The difficulty with this site is that grease and charge sit side by side. The target offers a nonpolar patch built from I12, I16, L30, L109 and L110, but it is ringed by lysines (K10, K13, K108) and acids (E9, E17). A binder has to cover the oily part closely while giving the charged rim something compatible to face.

The target is a polymerase beta nucleotidyltransferase domain-containing protein from Saganbacteria, possibly one domain of it. The binder is an antibody Fv, with residues numbered sequentially along each chain. Everything here is computed, not measured: a model predicted the structures, and its confidence in each interface stands in for a change in binding.

Target: MRSAMIADEKTIKNSIEFIKDKISPEKIYLFGSYAKGNPTAASDLDFLIIKTTTLPKHKRAWPLYSLDKSKKIGFPIGIDFIVYTPEEFNIQINEPNSLAGEVARTGKLLYERK

Starting heavy and light chains: VH: EVQLQQSGPELVKPGASVKMSCKASGYFFILHSIHWVKQKPGQGLEWIGFIFALINSIKYNEKFKGKATLTSDKSSSTAYMELSSLTSKDSAVYYCARLLSGEWDGGYWGQGTTLTVSS VL: DVLMTQTPLSLPVSLGDQASISCRSSQSLLNSNGETNLEWYLQKPGQSPKLLIYKVSNRYSGVPDRFSGSGSGTDFTLKISRVEAEDLGVYYCFQELDGLYTFGGGTKLEIK

Backbone model:
């Protein structure tokens, strides 16, 4: 296990599979410093996940913070999962100060369900 | 379908540089690293390095530092390798490939670019 | 550096024979995550290499059941249970350990 590390390709791919397995999303975006290509060892791995759901925002990511996260992903800390519905994302996508706006400008689409 | 399409053969003089390309299609280019591999005629495979465009991560085999330079253009889904200060020892087929990717339905190779360095 | 030694260099067979190819590393390939990143590739004449086996023993999509991989630590084997004409070519093992990437020297599977 590498100490004080930047997430690598395997960690990012394992995270995508973990998210798909836990909540079956429509889309997964990477954002933040990793998506901008300038992460440091202190940087969080930031995912915006698009999922149709009736759950309130604060409960949507709960399955992703499970006890097996570290084993499945292999990145022990510093992963953020934020879950929006498609409607929430589409409403906010043109707002420059919103998360959806940031993802539209500098985020990277990593997964889209057909 | 996933494809890695490499640029055509190159015939160059010693001392020159060459830049070859590897255009990806059929998948999210930035999500998979592109590895480069050398094969001299009648010889085995030699790993050169990789570029992982999503986070701008680049790694070289020590033997190729100063010889090879890896870059990419995310907008065209194209990886590049430049070889400098060419000698006859650089004459080979060069492949781009998605290595160590089998569990993510990887394992694709380009068709190879033949480089001939001739005086 | 991790050295990868393949034996034999040349393996003459008759169609239908079982074939066995060995790959040995100069050090254990078990990484700190408990995984072994060892792959097998086949390069047929005039073609690019193709992935057969990943993580020691997992067949890649579309690879026939007659191919199997095994091993651990420093010793790894690729077996072909019944060689067919389409299996002829050069087999390479490939490894990653702590950012060190190495191909084996190759084993040519050819008709007697």
């Amino acid at each position: 296990m590498r100490s004080a590390m930047i997430a690598d390709e395997k960690t990012i791919k394992n995270s995508i599979e973990f998210i798909k397995d836990k909540i079956s999303p429509e889309k997964i975006y990477l954002f933040g410093s990793y998506a901008k290509g300038n992460p440091t060892a202190a940087s969080d791995l930031d995912f915006l996940i698009i999922k149709t759901t009736t759950l309130p925002k604060h409960k949507r990511a709960w399955p992703l913070y499970s006890l097996d996260k570290s084993k499945k992903i292999g990145f022990p800390i510093g992963i953020d999962f934020i879950v929006y519905t498609p409607e929430e994302f589409n409403i906010q996508i043109n707002e420059p100060n919103s998360l959806a706006g940031e993802v539209a400008r500098t985020g990277k689409l990593l997964y889209e369900r057909k | 379908e996933v494809q890695l399409q490499q640029s055509g053969p190159e015939l160059v003089k010693p001392g020159a540089s060459v830049k070859m390309s590897c255009k990806a299609s059929g998948y999210f280019f930035i999500l998979h690293s592109i590895h480069w591999v050398k094969q001299k005629p009648g010889q085995g495979l030699e790993w050169i390095g990789f570029i992982f465009a999503l986070i701008n991560s680049i790694k070289y085999n020590e033997k190729f530092k100063g010889k090879a330079t890896l870059t990419s253009d995310k907008s065209s889904s194209t990886a590049y390798m430049e070889l400098s200060s060419l000698t006859s020892k650089d004459s080979a087929v060069y492949y781009c490939a998605r290595l160590l990717s089998g569990e993510w339905d990887g394992g694709y190779w380009g068709q190879g670019t033949t480089l001939t360095v001739s005086s | 550096d991790v050295l990868m030694t393949q034996t034999p260099l040349s393996l003459p067979v008759s169609l239908g024979d079982q074939a066995s190819i060995s790959c040995r590393s100069s050090q254990s390939l078990l990484n700190s995550n408990g995984e072994t990143n060892l792959e097998w590739y086949l390069q047929k004449p005039g073609q690019s290499p193709k992935l057969l086996i990943y993580k020691v023993s997992n067949r890649y999509s579309g690879v026939p059941d007659r191919f199997s991989g095994s091993g651990s630590g420093t010793d790894f084997t690729l077996k072909i249970s019944r060689v067919e004409a389409e299996d002829l070519g050069v087999y390479y093992c490939f490894q990653e350990l702590d950012g060190l990437y190495t191909f084996g020297g190759g084993t040519k599977l050819e008709i007697k």

In the starting model, heavy CDR-H1 and CDR-H2 covered most of the nonpolar patch, heavy W104 lay on the target's K13 and E17, and light E35 formed a salt bridge with the target's K10.

**Design 1: heavy L54I**

According to the prediction, the heavy L54I variant, edited in CDR-H2, bound the target far worse than the parent sequence. Heavy L54 had packed against the target's I12, L30, K108 and L110. With isoleucine, the model settled on no clear binding pose, so there were no new contacts to read. Both side chains are nonpolar and equal in size, so the likely issue is shape: isoleucine branches closer to the backbone. The starting sequence remained the parent.

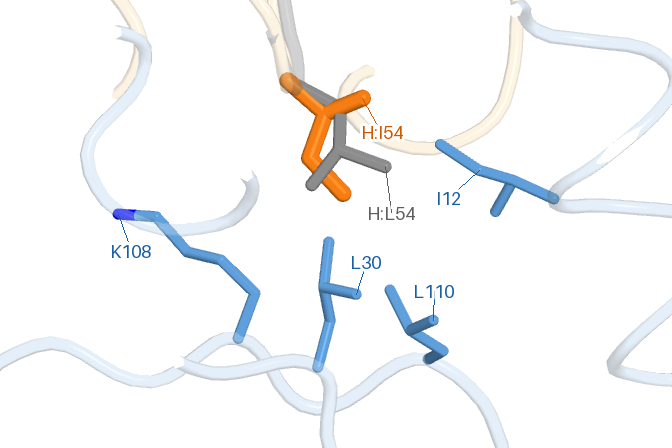
Heavy L54I, with the old side chain in gray, the new one in orange and the target's I12, L30, K108 and L110 in blue. Throughout, dashed lines are the polar contacts of just the one model drawn; the text counts only contacts that most of the models share.

**Design 2: heavy F52N, light S32V, light N37V**

This variant, with one edit in CDR-H2 and two in CDR-L1, was predicted to bind the target far less tightly than the parent sequence. Heavy F52 had packed on the target's E9 and I12. Light S32 had no steady contact, and light N37 only grazed the target's K10. The variant gave no trustworthy pose. Losing the aromatic ring at heavy 52 is a plausible cause, but the three edits came together and cannot be separated. The parent was unchanged.

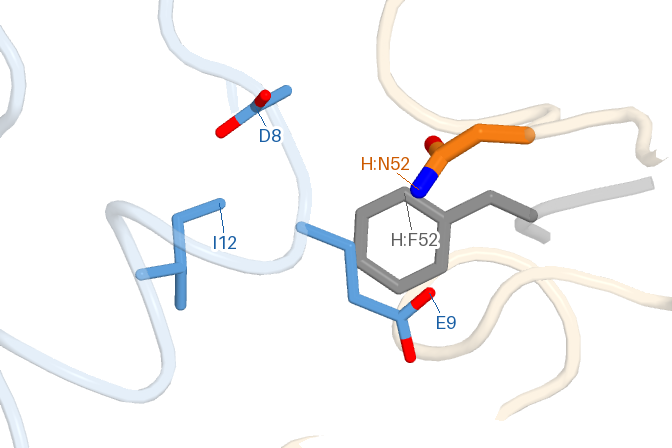
Heavy F52N beside the target's D8, E9 and I12.

**Design 3: heavy S101E**

Heavy S101E, in CDR-H3, was predicted to preserve affinity for the target relative to the parent sequence. Heavy S101 had made no steady contact, while E101 packed on the target's K10 and K13. Light E96 gained a salt bridge with K10, but light E35 lost its own, and heavy L31 no longer packed on the target's I16. An acid suits this lysine-rich edge, so the gains and losses may simply have offset each other. The edit was not carried forward.

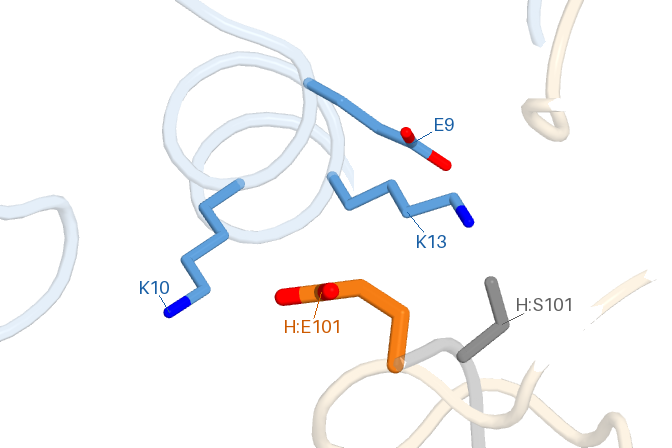
Heavy S101E with the target's E9, K10 and K13.

**Design 4: heavy G102I**

Status of heavy G102I, also in CDR-H3: predicted affinity improved over the parent sequence. Heavy G102 had touched nothing steadily, whereas I102 packed on the target's K13. Nearby, heavy S101 now packed on the target's E9 and hydrogen-bonded to K13, and heavy N56 packed on G37. Heavy W104 gave up its packing on K13. Glycine has no side chain, so the isoleucine probably helped by adding nonpolar surface against the long carbon chain of the lysine. Heavy G102I became part of the parent.

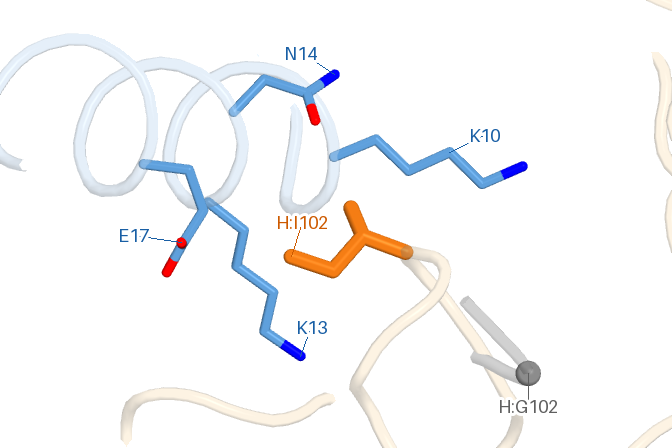
Heavy G102I, with the old binder laid onto the new pose, and the target's K10, K13, N14 and E17.

**Design 5: heavy I55L**

According to the prediction, the heavy I55L variant, edited in CDR-H2, bound the target worse than the parent sequence. Heavy I55 had packed on the target's I12 and Y34; L55 kept Y34 but met D8 instead of I12. Heavy F52 also lost its packing on I12, and heavy N56 and S101 lost theirs on G37 and E9. Since the two side chains are equally greasy, a difference in shape is the likelier explanation. The parent stayed as it was.

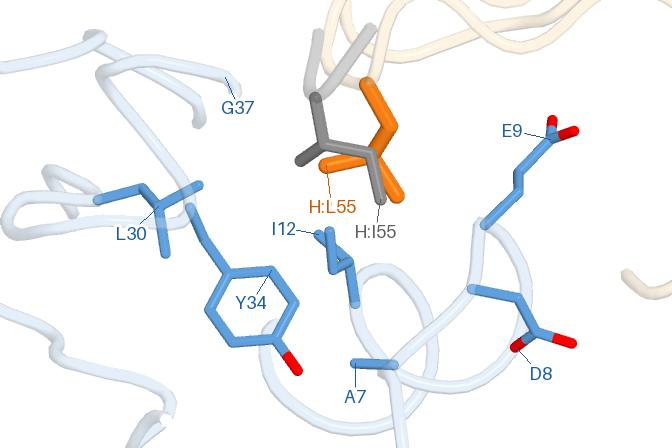
Heavy I55L with the target's A7, D8, E9, I12, L30, Y34 and G37.

**Design 6: heavy F52S**

The heavy F52S variant, in CDR-H2, was expected to bind the target far less tightly than the parent sequence. Heavy F52 had lain against the target's E9 and I12. Serine left the model without a convincing pose. It is small and polar, so it probably could not replace the broad nonpolar face of the ring over I12. The edit was dropped.

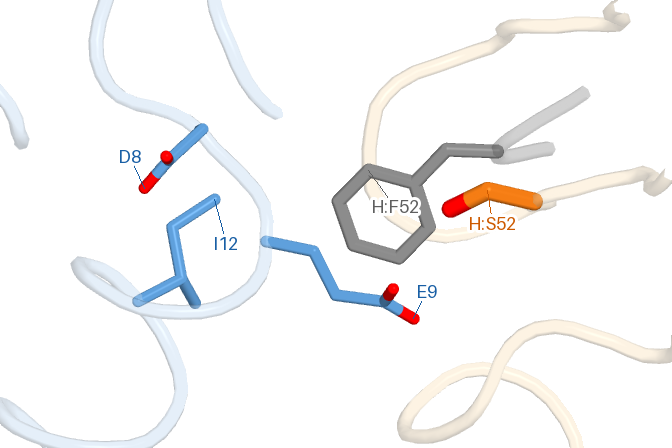
Heavy F52S with the target's D8, E9 and I12.

**Design 7: heavy S33K**

Heavy S33K, in CDR-H1, was predicted to reduce affinity for the target greatly compared with the parent sequence. Heavy S33 had hydrogen-bonded to the target's E9 through both its backbone and its side chain. No dependable pose emerged with lysine. Its charge is opposite to that of E9, so charge alone would not predict this result; the much longer side chain may have been too bulky. The parent kept its serine.

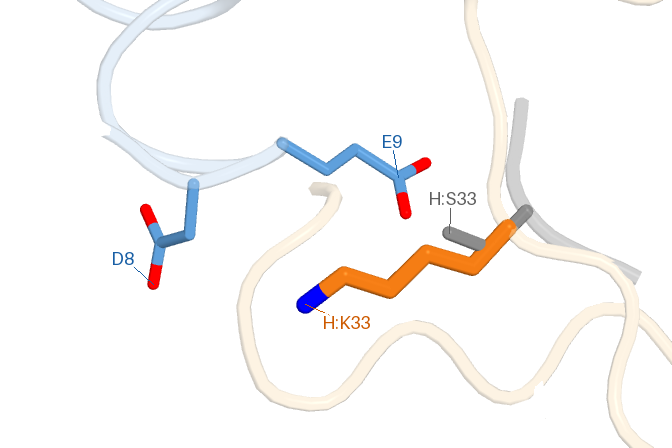
Heavy S33K, with the variant laid onto the earlier design's pose, and the target's D8 and E9.

**Design 8: heavy F28N, heavy L100K, heavy G106D**

Status of this variant, with one edit in CDR-H1 and two in CDR-H3: predicted affinity improved over the parent sequence. Heavy F28 had packed on the target's L109 and L110, and N28 only brushed them. Heavy L31 picked up packing on L110. Heavy positions 100 and 106 had no steady target contact before or after. The contacts do not explain the gain, and no single edit can be credited with it. All three were carried forward.

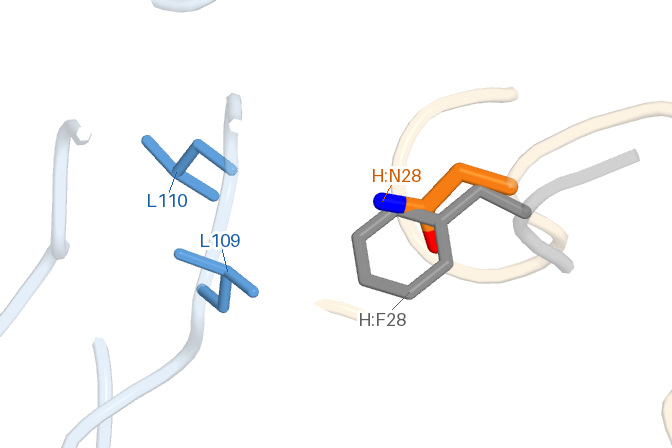
Heavy F28N with the target's L109 and L110.

**Design 9: heavy N28I, heavy L54F, heavy S101F**

According to the prediction, this variant, with one edit in each heavy CDR, bound the target far worse than the parent sequence. Heavy N28 had made only slight contact with the target's L109 and L110, L54 had packed on I12, L30, K108 and L110, and S101 had hydrogen-bonded to E9 and K13. The modelled complex lost any clear pose. The larger ring at heavy 54 may not have fitted, though the other edits could be equally to blame. None was kept.

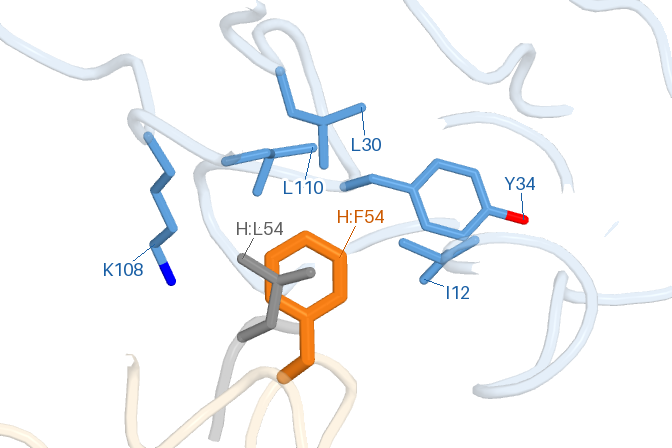
Heavy L54F with the target's I12, L30, Y34, K108 and L110.

**Design 10: heavy S101E**

This was the same CDR-H3 edit as before, now made on the improved parent. The heavy S101E variant was predicted to bind the target as well as the parent sequence. Heavy S101 had hydrogen-bonded to the target's E9 and K13. E101 formed a salt bridge with K10 but also sat near E9, and light E96 gained a salt bridge with K10. Attraction to the lysine may have been balanced by repulsion from the acid. The parent was not replaced.

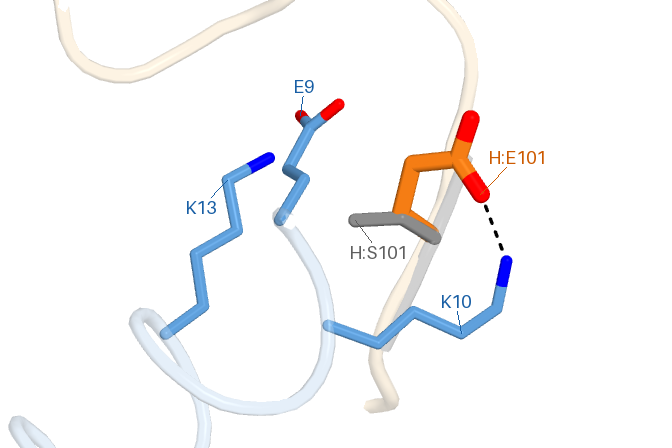
Heavy S101E with the target's E9, K10 and K13.

**Design 11: heavy S33E, heavy L54M, heavy S101N**

This variant, edited across all three heavy CDRs, was predicted to have greatly reduced affinity for the target compared with the parent sequence. Heavy S33 and S101 had both hydrogen-bonded to the target's E9, S101 had also bonded to K13, and L54 had packed on the nonpolar patch and K108. The prediction yielded no reliable pose. Placing glutamate at heavy 33, next to E9, risks like-charge repulsion, but the edits cannot be untangled. The parent stood.

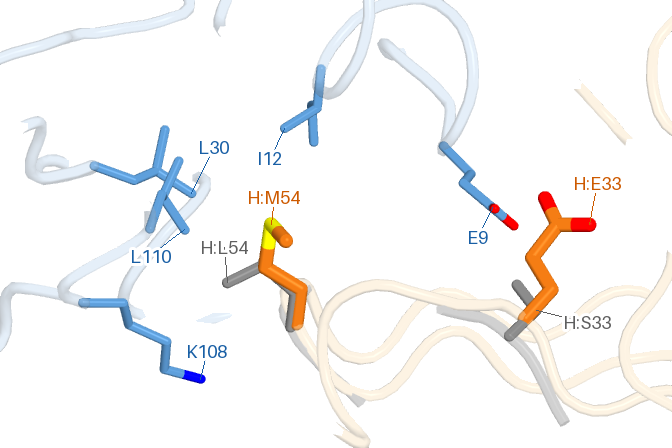
Heavy L54M and S33E with the target's E9, I12, L30, K108 and L110.

**Design 12: heavy L31T, heavy S33D, light E35R**

Status of this variant, with two edits in CDR-H1 and one in CDR-L1: predicted affinity strongly diminished versus the parent sequence. Heavy L31 had packed on the target's I16 and L110, heavy S33 had hydrogen-bonded to E9, and light E35 had formed a salt bridge with K10. Afterwards no firm pose could be identified. Heavy S33D and light E35R would each bring like charges together, which may have contributed, but the share of each edit is unknown. All three were discarded.

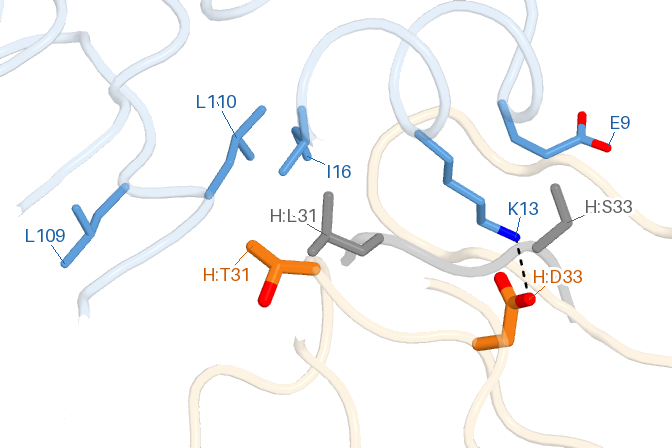
Heavy L31T and S33D with the target's E9, K13, I16, L109 and L110.

**Design 13: heavy F52E**

According to the prediction, the heavy F52E variant, in CDR-H2, bound the target far worse than the parent sequence. Heavy F52 had packed on the target's E9 and I12; E52 made only marginal contact with E9. Heavy L54 also lost its packing on L110, and heavy N56 its packing on G37. Glutamate gave up the nonpolar ring and placed a negative charge near another, a poor match on both counts. Phenylalanine stayed in the parent.

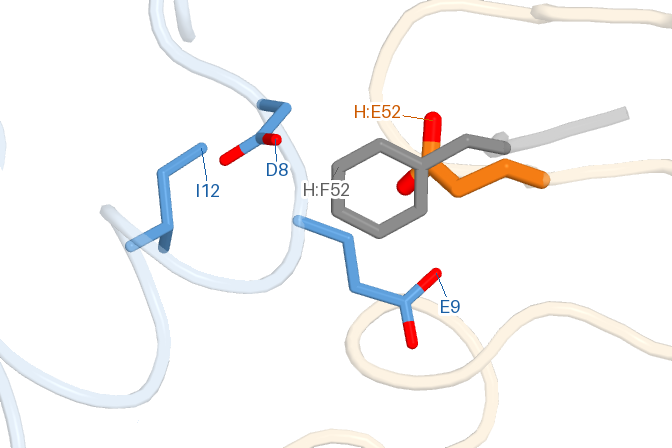
Heavy F52E with the target's D8, E9 and I12.

**Design 14: heavy I102F**

The heavy I102F variant, in CDR-H3, was predicted to bind the target less tightly than the parent sequence. Heavy I102 had packed on the target's K10 and K13, while F102 did little more than graze N14. Heavy H32 lost its packing on K13, and a new salt bridge from light E96 to K10 did not make up the difference. The ring was probably too large to settle where isoleucine had. The parent kept I102.

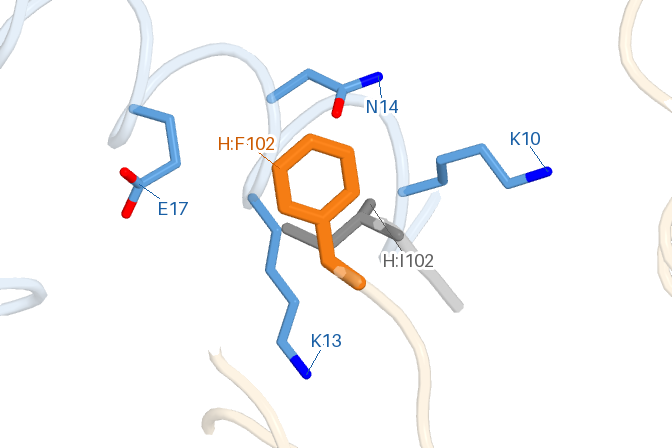
Heavy I102F with the target's K10, K13, N14 and E17.

**Design 15: heavy L31Y**

Heavy L31Y, in CDR-H1, was predicted to preserve affinity for the target relative to the parent sequence. Heavy L31 had packed on the target's I16 and L110; Y31 kept both and added K13. The side chain of light N33 also gained a hydrogen bond to the target's backbone at F75. Tyrosine's ring probably supplied enough nonpolar surface to stand in for leucine. The edit was not adopted.

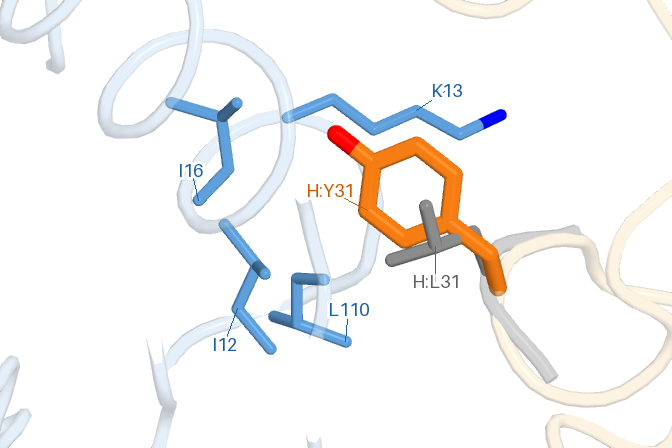
Heavy L31Y with the target's I12, K13, I16 and L110.

**Design 16: heavy S101L, heavy D106G, heavy G107D**

Status of this CDR-H3 variant: predicted affinity retained from the parent sequence. Heavy S101 had hydrogen-bonded to the target's E9 and K13, whereas L101 packed on E9 only. Heavy 106 and 107 had no steady contact before or after. Heavy W104 gained a hydrogen bond to E17, and heavy D105 no longer sat close to E9. Relief of that like-charge contact may have helped offset the lost polar bonds. The parent was unchanged.

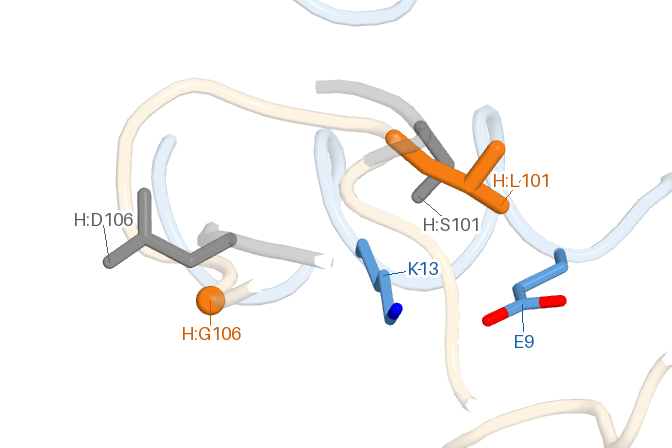
Heavy S101L and D106G with the target's E9 and K13.

**Design 17: heavy I34L, heavy I55L, heavy W104E**

According to the prediction, this variant, with one edit in each heavy CDR, bound the target far worse than the parent sequence. Heavy I34 had no steady contact before or after. L55 packed on the target's D8 and Y34, where I55 had packed on Y34 alone. W104 had packed on E17, but E104 touched nothing steadily. Heavy H32, F52 and N56 also lost packing on K13, I12 and G37. An acid facing E17 is a poor substitute for an aromatic ring, although the edits were not tested separately here.

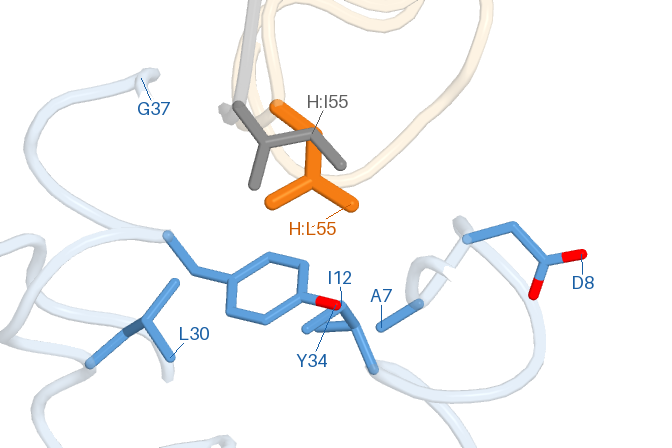
Heavy I55L with the target's A7, D8, I12, L30, Y34 and G37.

**The overall best and what this target wants**

The best sequence overall was the parent established by design 8, carrying heavy F28N, L100K, G102I and G106D. It was predicted to bind far better than the start.

Final heavy and light chains: VH: EVQLQQSGPELVKPGASVKMSCKASGYNFILHSIHWVKQKPGQGLEWIGFIFALINSIKYNEKFKGKATLTSDKSSSTAYMELSSLTSKDSAVYYCARLKSIEWDDGYWGQGTTLTVSS VL: DVLMTQTPLSLPVSLGDQASISCRSSQSLLNSNGETNLEWYLQKPGQSPKLLIYKVSNRYSGVPDRFSGSGSGTDFTLKISRVEAEDLGVYYCFQELDGLYTFGGGTKLEIK

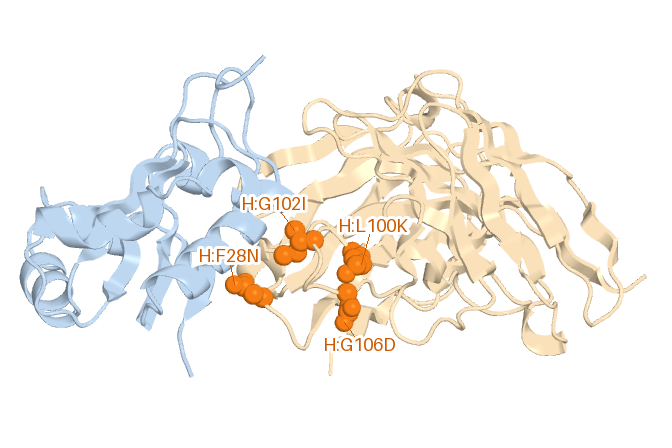
The whole final complex, with the target in pale blue, the binder in pale orange and the side chains that differ from the start as orange spheres.

The predictions favored a nonpolar heavy CDR-H2 of quite specific shape. Position 52 called for phenylalanine: serine and glutamate each failed badly alone, and asparagine did so in company. Position 54 favored leucine, since even isoleucine was costly; phenylalanine and methionine also fared badly, but only alongside other edits. Position 55 favored isoleucine over leucine.

In heavy CDR-H1, position 33 was best left as a small serine beside the target's E9. Lysine alone was very costly, and the acids appeared only in failed combinations. Position 31 accepted leucine or tyrosine, both able to cover I16 and L110.

In heavy CDR-H3, position 102 favored a mid-sized nonpolar side chain against K10 and K13: isoleucine beat both glycine and phenylalanine. Position 101 was more forgiving, with glutamate about as good as serine in two parents. Keeping W104 over E17 and light E35 opposite K10 looks prudent, but their replacements were never isolated. The benefit of N28, K100 and D106 belongs to the group, for reasons the contacts do not show.

The main things to avoid are polar replacements under the CDR-H2 loop, bulk at heavy 33 and 102, and, more tentatively, new acids facing E9 or E17.